# Fitting a helical minibinder to a universal stress protein

The binder covers a surface built mainly from two helices of its target, a nucleotide-binding universal stress protein of the UspA family from Chitinophaga. One helix and the loop before it offer largely hydrophobic side chains, while the other mixes alanines with polar residues. A nearby strand adds a histidine. The binder, 66 residues long, lays two helices of its own across this surface.

Target sequence: MKNILIPTDFSIRSLSYVHSIVAQHPYEPVNIIFMHALEMPDSLFDLITYTRNSRHTELITADFRDGCEIIRNKYSSAINQLKVEFFHGNTRAAFRNFLQAQNIDLIIQPADHGYNPPSKRSYDPEKLISKCKYPVMKIQLLRSKPMAAKSTISALLLATE

Starting binder sequence: HLSIPEAKANMAEFYRLMEQLSEVIDKIERLAAAGQGGSSPEMRAALRELLELYRRFKEVVARRNQ

Co-folded model of the target and the binder:
């Protein structure tokens, strides 16, 4: 059973890579690990400020949580586990150690990326992914006009084909 | 370069340290709200604990960067 890492800024758009992943793994379920990269505090003051201001799990938006539930229900037979993990660090060595600890088999690299950091310490792990020695799958989401109307979550459901 | 068990242990220690830091910072805030300054024995002990947790945090970071 493969463990597949998807970098996320907690946008609904970052959930849309799941459709292609499921389509490419028809013979057995997969585990999905959404990863959010955070720079570590590098001073006592930064560490105190970080601890006082927010917990990491508060970066996960309500829309993203709702989107994850929809994806779990839609792909209940194809996805064994779907979880969020935080990578605390910014070095190649730290990333390698994280990937090993999570037993990652495949990393998704968004090809149409527009990373919008939800916090000061959030960063796009693109450079770390491009330089790692792990298998990488580049996925470009289908170019589409802005969805008017319904909701972004409804669009996630309807765009499965 | 960490082994898989060592990398998992480092991750677990990091989260344990973050929880301990949160508790110590909460304690310092409570002592300050109760009017205790930096010369009080309870405040000094909490600040010392904070510095020790920071020292351990730096060790965790150094190891995961191997």
């Amino acid at each position: 059973m493969k463990n597949i890492l998807i970098p996320t800024d907690f946008s609904i758009r970052s959930l849309s890579y799941v459709h292609s992943i499921v389509a490419q793994h028809p013979y057995e379920p997969v585990n999905i690990i959404f990863m959010h990269a955070l720079e570590m505090p590098d001073s006592l003051f930064d560490l105190i400020t970080y601890t006082r201001n927010s917990r990491h799990t508060e970066l996960i938006t309500a829309d993203f949580r709702d989107g994850c539930e929809i994806i779990r229900n839609k792909y209940s037979s194809a996805i064994n586990q779907l979880k969020v993990e935080f990578f605390h660090g910014n070095t190649r060595a730290a990333f390698r150690n994280f990937l090993q600890a999570q037993n990652i088999d495949l990393i998704i690299q968004p090809a149409d990326h527009g990373y919008n950091p939800p916090s000061k310490r959030s960063y796009d792990p693109e450079k770390l992914i491009s330089k790692c020695k792990y298998p990488v799958m580049k996925i470009q989401l289908l170019r589409s006009k802005p969805m008017a109307a319904k909701s972004t979550i409804s669009a996630l459901l309807l765009a499965t084909e | 370069h960490l082994s898989i068990p060592e990398a998992k242990a480092n991750m677990a220690e990091f989260y344990r340290l973050m929880e301990q830091l949160s508790e110590v910072i909460d304690k310092i805030e409570r002592l300050a709200a109760a009017g205790q300054g930096g010369s009080s024995p309870e405040m000094r002990a909490a600040l010392r604990e904070l510095l020790e947790l920071y020292r351990r945090f730096k060790e965790v970071v150094a190891r995961r960067n191997q």

Every verdict on binding here comes from scoring a predicted interface, so structures and outcomes alike are computed rather than measured. All mutations are in the binder, and each mutant is made from, and compared with, the best design so far.

## The polar rim and the target's strand

Arg63Glu leaves predicted binding about where it was and is not kept. Arg63, near the end of the binder's second helix, only grazes target Asn97, and the glutamate makes no lasting contact. With so little interaction to lose, the position seems able to take either charge.

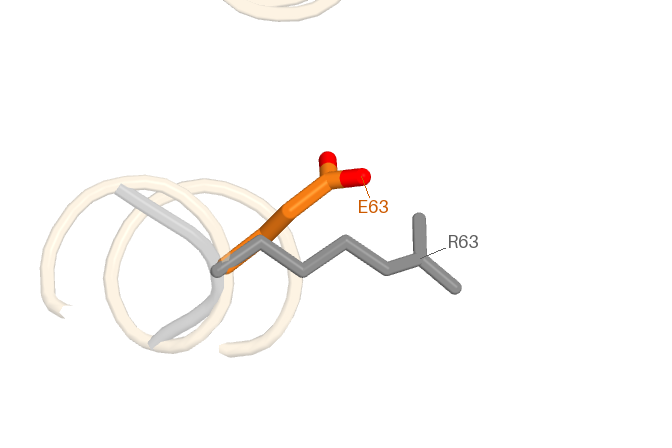
Arg63Glu, with the old side chain gray and the new one orange; target residues are blue in the close-ups, but none is near enough to appear here. Only one of the repeated predictions is pictured each time, with dashes for its possible hydrogen bonds; the text counts only contacts that most of the models share.

Glu29Asp is also level by the score, so glutamate stays. On the binder's first helix, Glu29 rests against target Arg52 and forms a salt bridge with it. Aspartate, shorter by one methylene, gives up the packing but holds the salt bridge, which suggests that the extra packing adds little.

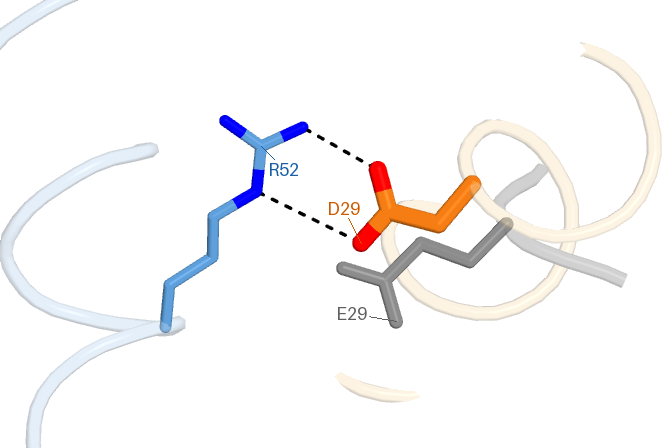
Glu29Asp beside target Arg52.

Tyr15Gln with Gln66Tyr is predicted to impair binding, and both are dropped. Tyr15, in the binder's first helix, lies against target His88 and hydrogen bonds to the backbone of target Phe86, whereas glutamine holds on to neither. At the binder's C-terminus, Gln66 uses its backbone to hydrogen bond to target Arg96, while tyrosine only skims target Ala93, Arg96 and Asn97. Both sites lose something, so either could be responsible.

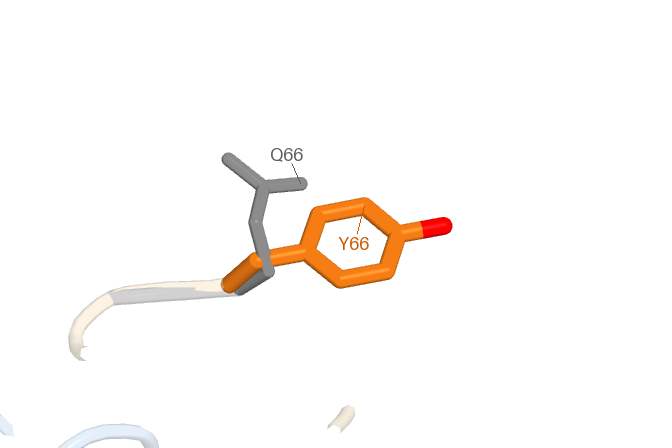
Gln66Tyr, with no target residue close enough to be drawn.

## The start of the first helix

The calculation favors Ile4Thr, and this mutant becomes the best design so far. Both side chains make only glancing contact with target Gln100 and Asn103, so the site itself does not explain the gain. Nearby, however, the backbone of binder Leu2 gains a hydrogen bond to target Gln100, and binder Lys8 gains one to the backbone of target Ala101. Farther off, binder Leu21 replaces Ile25 against target Thr51, and binder Asn65 loses its packing with target Thr91. The smaller, more polar threonine may let the binder's N-terminus settle more comfortably.

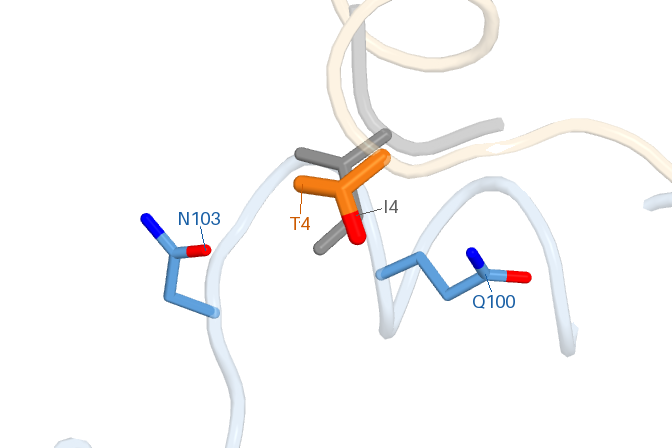
Ile4Thr with target Gln100 and Asn103.

Lys8Arg makes no real difference to the score, and lysine remains. Either side chain leans on target Ala101 and hydrogen bonds to its backbone, as suits a long aliphatic stem tipped with a donor. Binder Ile25, Phe57 and Asn65 pick up some packing elsewhere, without evident benefit.

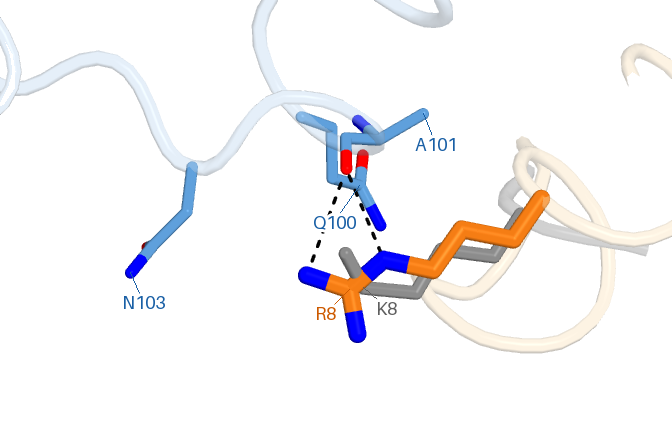
Lys8Arg among target Gln100, Ala101 and Asn103.

## The patch around target Leu44

Tyr54His is neutral in the calculation and is not adopted. Tyr54, on the binder's second helix, covers target Ser43, Leu44 and Leu47. The smaller histidine reaches only Leu44, and binder Leu50 loses its own contact with that target residue. Full coverage of this patch appears to be dispensable, though the contacts do not show why.

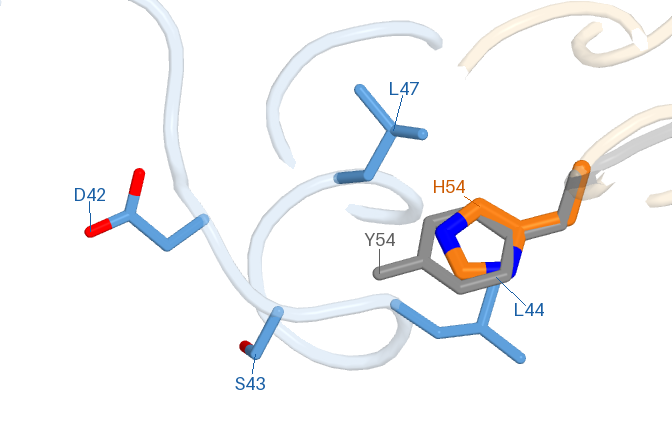
Tyr54His facing target Asp42, Ser43, Leu44 and Leu47.

## Opposite target Asn97 and Ala101

Ala7Pro is far inferior by the score and is discarded. Binder Ala7 nestles against target Asn97 and Ala101, but proline has no stable contact. Its neighbors suffer too: binder Leu2 loses its packing with target Asn97 and its hydrogen bond to target Gln100, and binder Lys8 loses its bond to target Ala101. Proline lacks an amide hydrogen and constrains the backbone, so it probably distorts this part of the first helix.

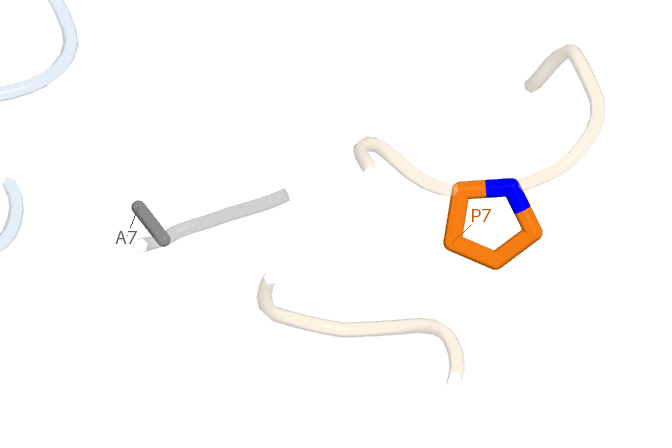
Ala7Pro, with the old binder laid onto the new pose and no target residue near enough to draw.

Lys8Ser is predicted to impair binding severely, so lysine is retained. Serine hardly reaches target Ala101, and both the packing and the hydrogen bond to that residue's backbone disappear. Since arginine is tolerated here, the likely requirement is length: a hydroxyl can donate a hydrogen bond, but serine holds it too close to the helix.

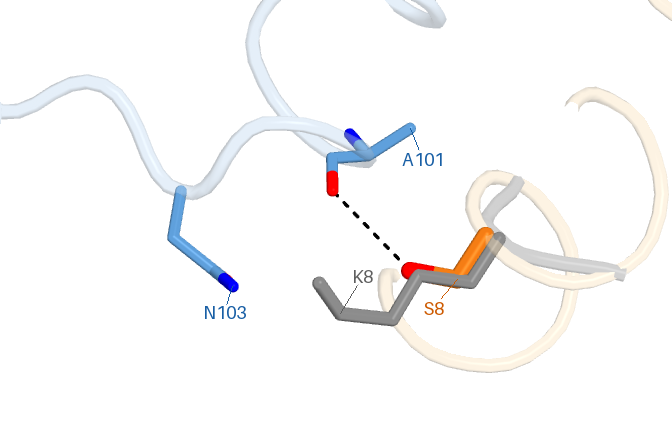
Lys8Ser with target Ala101 and Asn103.

## Around target Met40

The calculation disfavors the pair Phe14His and Asp26Trp, and neither goes forward. Both sit on the binder's first helix. Histidine meets target Met40 and His88 just as phenylalanine does, although a more polar ring may suit the methionine less well. Binder Asp26 has a salt bridge to target Arg52, and tryptophan offers no lasting contact in its place. Other contacts are both gained and lost, the losses including a hydrogen bond between the backbones of binder Arg64 and target Ala94. The cost cannot be assigned to one mutation.

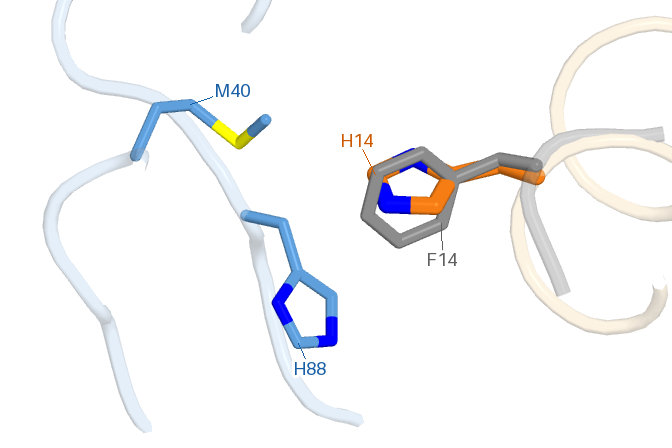
Phe14His next to target Met40 and His88.

Phe57Tyr is predicted to improve binding and joins Thr4 in the best design so far. On the binder's second helix, Phe57 sits against target Met40 and Leu47. Tyrosine preserves those contacts, adds packing with target Pro41 and hydrogen bonds to the proline's backbone. A plausible reading is that the ring serves the hydrophobic patch while the hydroxyl satisfies a carbonyl at its edge. Packing also shifts elsewhere: binder Tyr15 reaches target His56, for example, and binder Met18 moves from target Thr51 to Leu47.

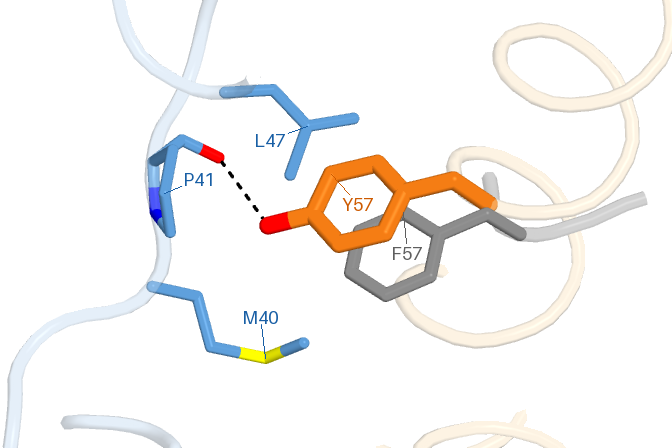
Phe57Tyr with target Met40, Pro41 and Leu47.

## The N-terminal segment and the wider interface

Ala7Ile combined with Lys8Arg is superior by the score, and both mutations are carried forward. At this stage binder Ala7 contacts only target Asn97, whereas isoleucine spans target Asn97, Gln100 and Ala101. Arginine keeps the lysine's packing with target Ala101 and makes a hydrogen bond to its backbone, which lysine lacks in the preceding model. Binder Leu2, meanwhile, comes away from target Asn97. The earlier neutral result for Lys8Arg points toward isoleucine's broader coverage as the cause, but that mutant had a different background, so the credit remains shared.

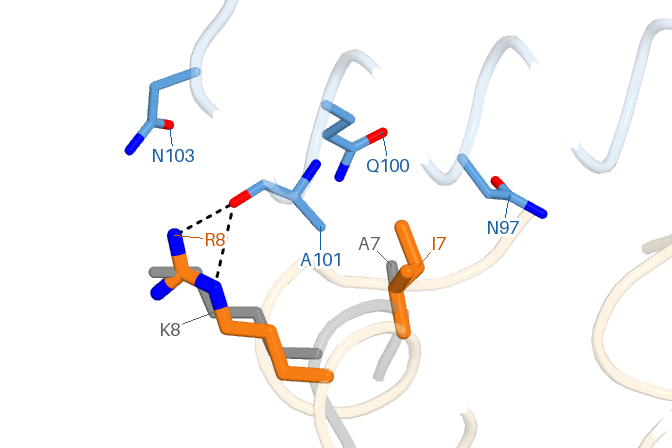
Ala7Ile and Lys8Arg alongside target Asn97, Gln100, Ala101 and Asn103.

Ile7Glu with Tyr57Phe is strongly disfavored by the calculation and is set aside. Glutamate still lies against target Asn97 and Ala101 but leaves target Gln100, which also loses its hydrogen bonds to binder Leu2 and Thr4, although both find other contacts nearby. Phenylalanine retains the ring's packing but cannot hydrogen bond to the backbone of target Pro41. Binder Tyr15 also parts from target His88. A partly buried charge and the missing hydroxyl could both contribute.

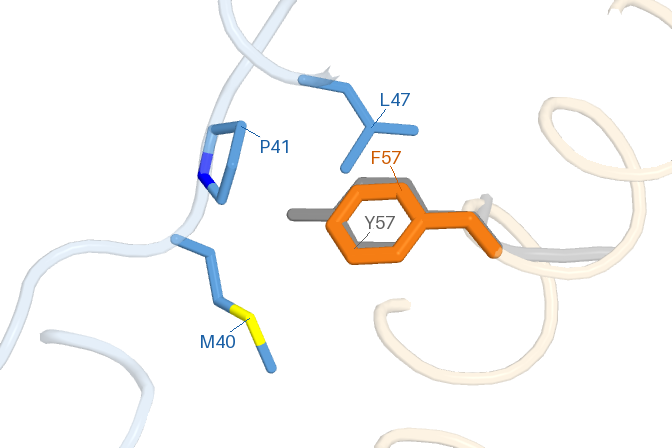
Tyr57Phe beside target Met40, Pro41 and Leu47.

The mutant carrying Ile7Ala and Tyr15Gly is inferior by the score and is not kept. Alanine retains target Asn97 but falls short of target Gln100 and Ala101. Glycine removes the ring that lay against target His56 and His88, and it may also loosen the helix. Each mutation gives up interface, and their effects cannot be separated here.

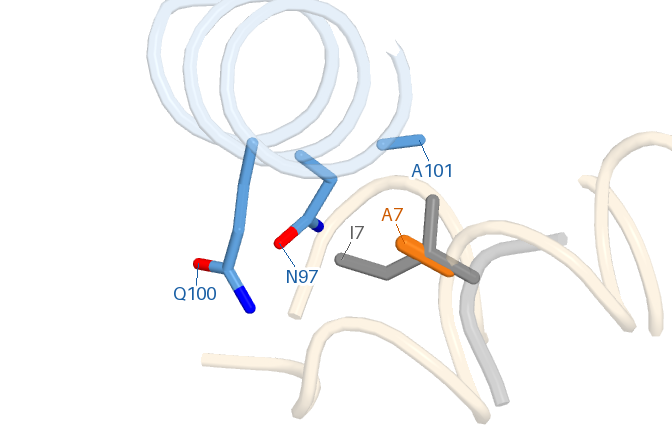
Ile7Ala opposite target Asn97, Gln100 and Ala101.

With Ser3Thr, predicted binding is essentially unchanged, and serine stays. Either residue, in the binder's N-terminal loop, merely brushes target Gln100, so the added methyl probably has little to do. A hydrogen bond appears between binder Tyr15 and target His88 without a clear effect on the score.

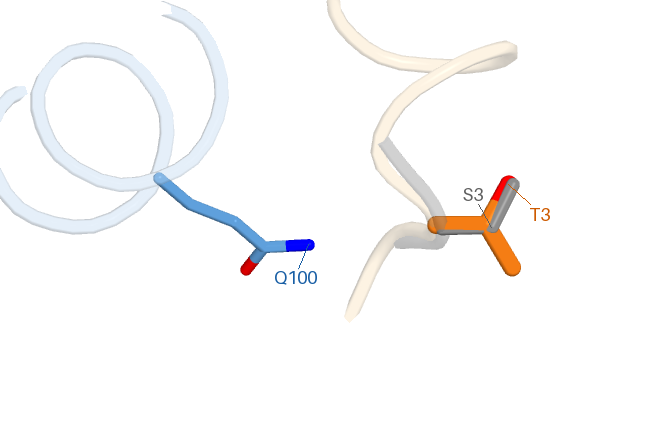
Ser3Thr near target Gln100.

Ile7Gly is predicted to impair binding greatly, and isoleucine is retained. Without a side chain, the position loses its hold on target Asn97, Gln100 and Ala101. The surrounding hydrogen bonds go as well, from binder Leu2 and Thr4 to target Gln100 and from binder Arg8 to target Ala101. This single mutation isolates the importance of position 7, and it suggests that a side chain on a steady helix here keeps the whole segment seated.

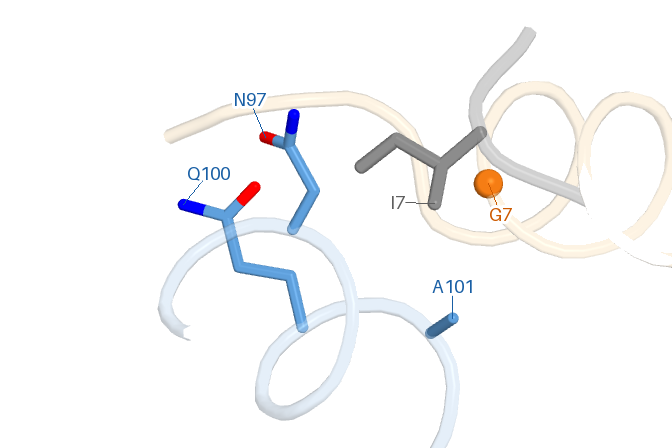
Ile7Gly with target Asn97, Gln100 and Ala101.

The calculation is indifferent to Pro5Ala, so proline remains. Neither residue makes a persistent contact with the target. Proline is generally comfortable in the first turn of a helix, which may be why it is acceptable here and costly at position 7.

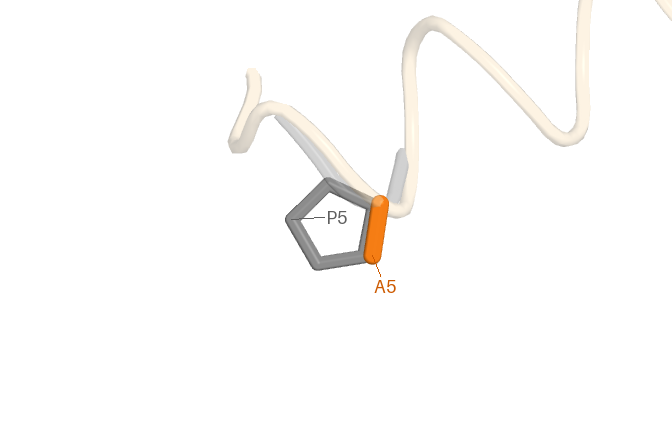
Pro5Ala, with no target residue within drawing range.

Ile7Pro together with Ile25Leu is much inferior by the score, and both are dropped. Proline again fails to engage the target, and binder Leu2 and Thr4 lose their hydrogen bonds to target Gln100. Farther along the first helix, leucine meets target Ile48, Thr51 and Arg52 just as isoleucine does. Elsewhere, binder Tyr15 leaves target His56, and the backbone of binder Ser22 gains a bond to target Arg52. Given the Ala7Pro result, proline is the likelier cause, although Ile25Leu is never tested alone.

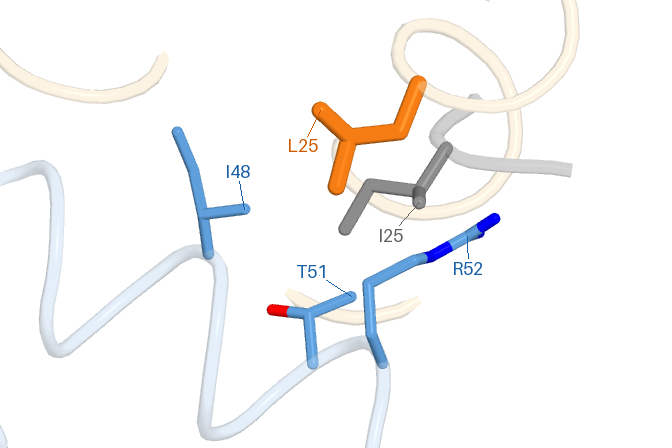
Ile25Leu against target Ile48, Thr51 and Arg52.

## The whole interface

The best design overall carries Ile4Thr, Ala7Ile, Lys8Arg and Phe57Tyr. It is far superior to the starting design by the score, and its interface is predicted with confidence.

Final binder sequence: HLSTPEIRANMAEFYRLMEQLSEVIDKIERLAAAGQGGSSPEMRAALRELLELYRRYKEVVARRNQ

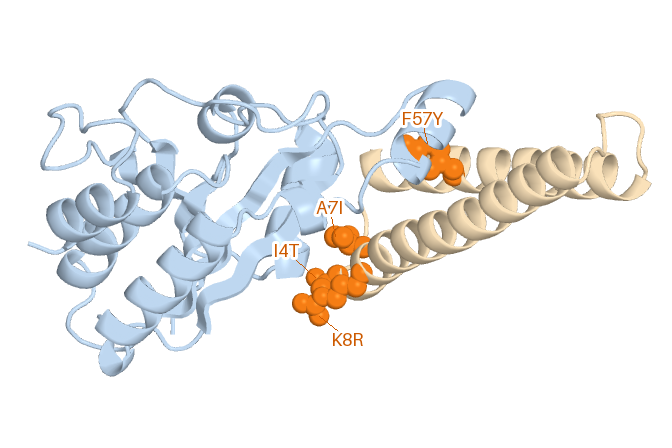
The final complex, with the target pale blue, the binder pale orange and the side chains that differ from the start shown as orange spheres.

Against the target helix bearing Asn97, Gln100 and Ala101, the predictions favor a nonpolar side chain at binder position 7, with isoleucine giving the broadest coverage, and a long hydrogen bond donor such as arginine or lysine at 8. They prefer threonine to isoleucine at 4. Over target Met40, Pro41 and Leu47, they favor tyrosine at binder position 57, whose ring covers the patch while its hydroxyl reaches the backbone.

The favored design also keeps the aromatic Phe14 and Tyr15 beside target His88, though the evidence for them comes only from double mutants. Binder Met18, Leu21, Ile25, Leu50 and Val61 supply further hydrophobic contact, and binder Arg64, Asn65 and Gln66 add hydrogen bonds, but none is tested individually. Either acid at binder position 29 can pair with target Arg52, and positions 3, 5, 54 and 63 tolerate the substitutions tried.

Above all, the predictions argue against proline or glycine at binder position 7 and a short side chain such as serine at 8. With less certainty, they also advise against placing glutamate at 7 or removing the ring at 15.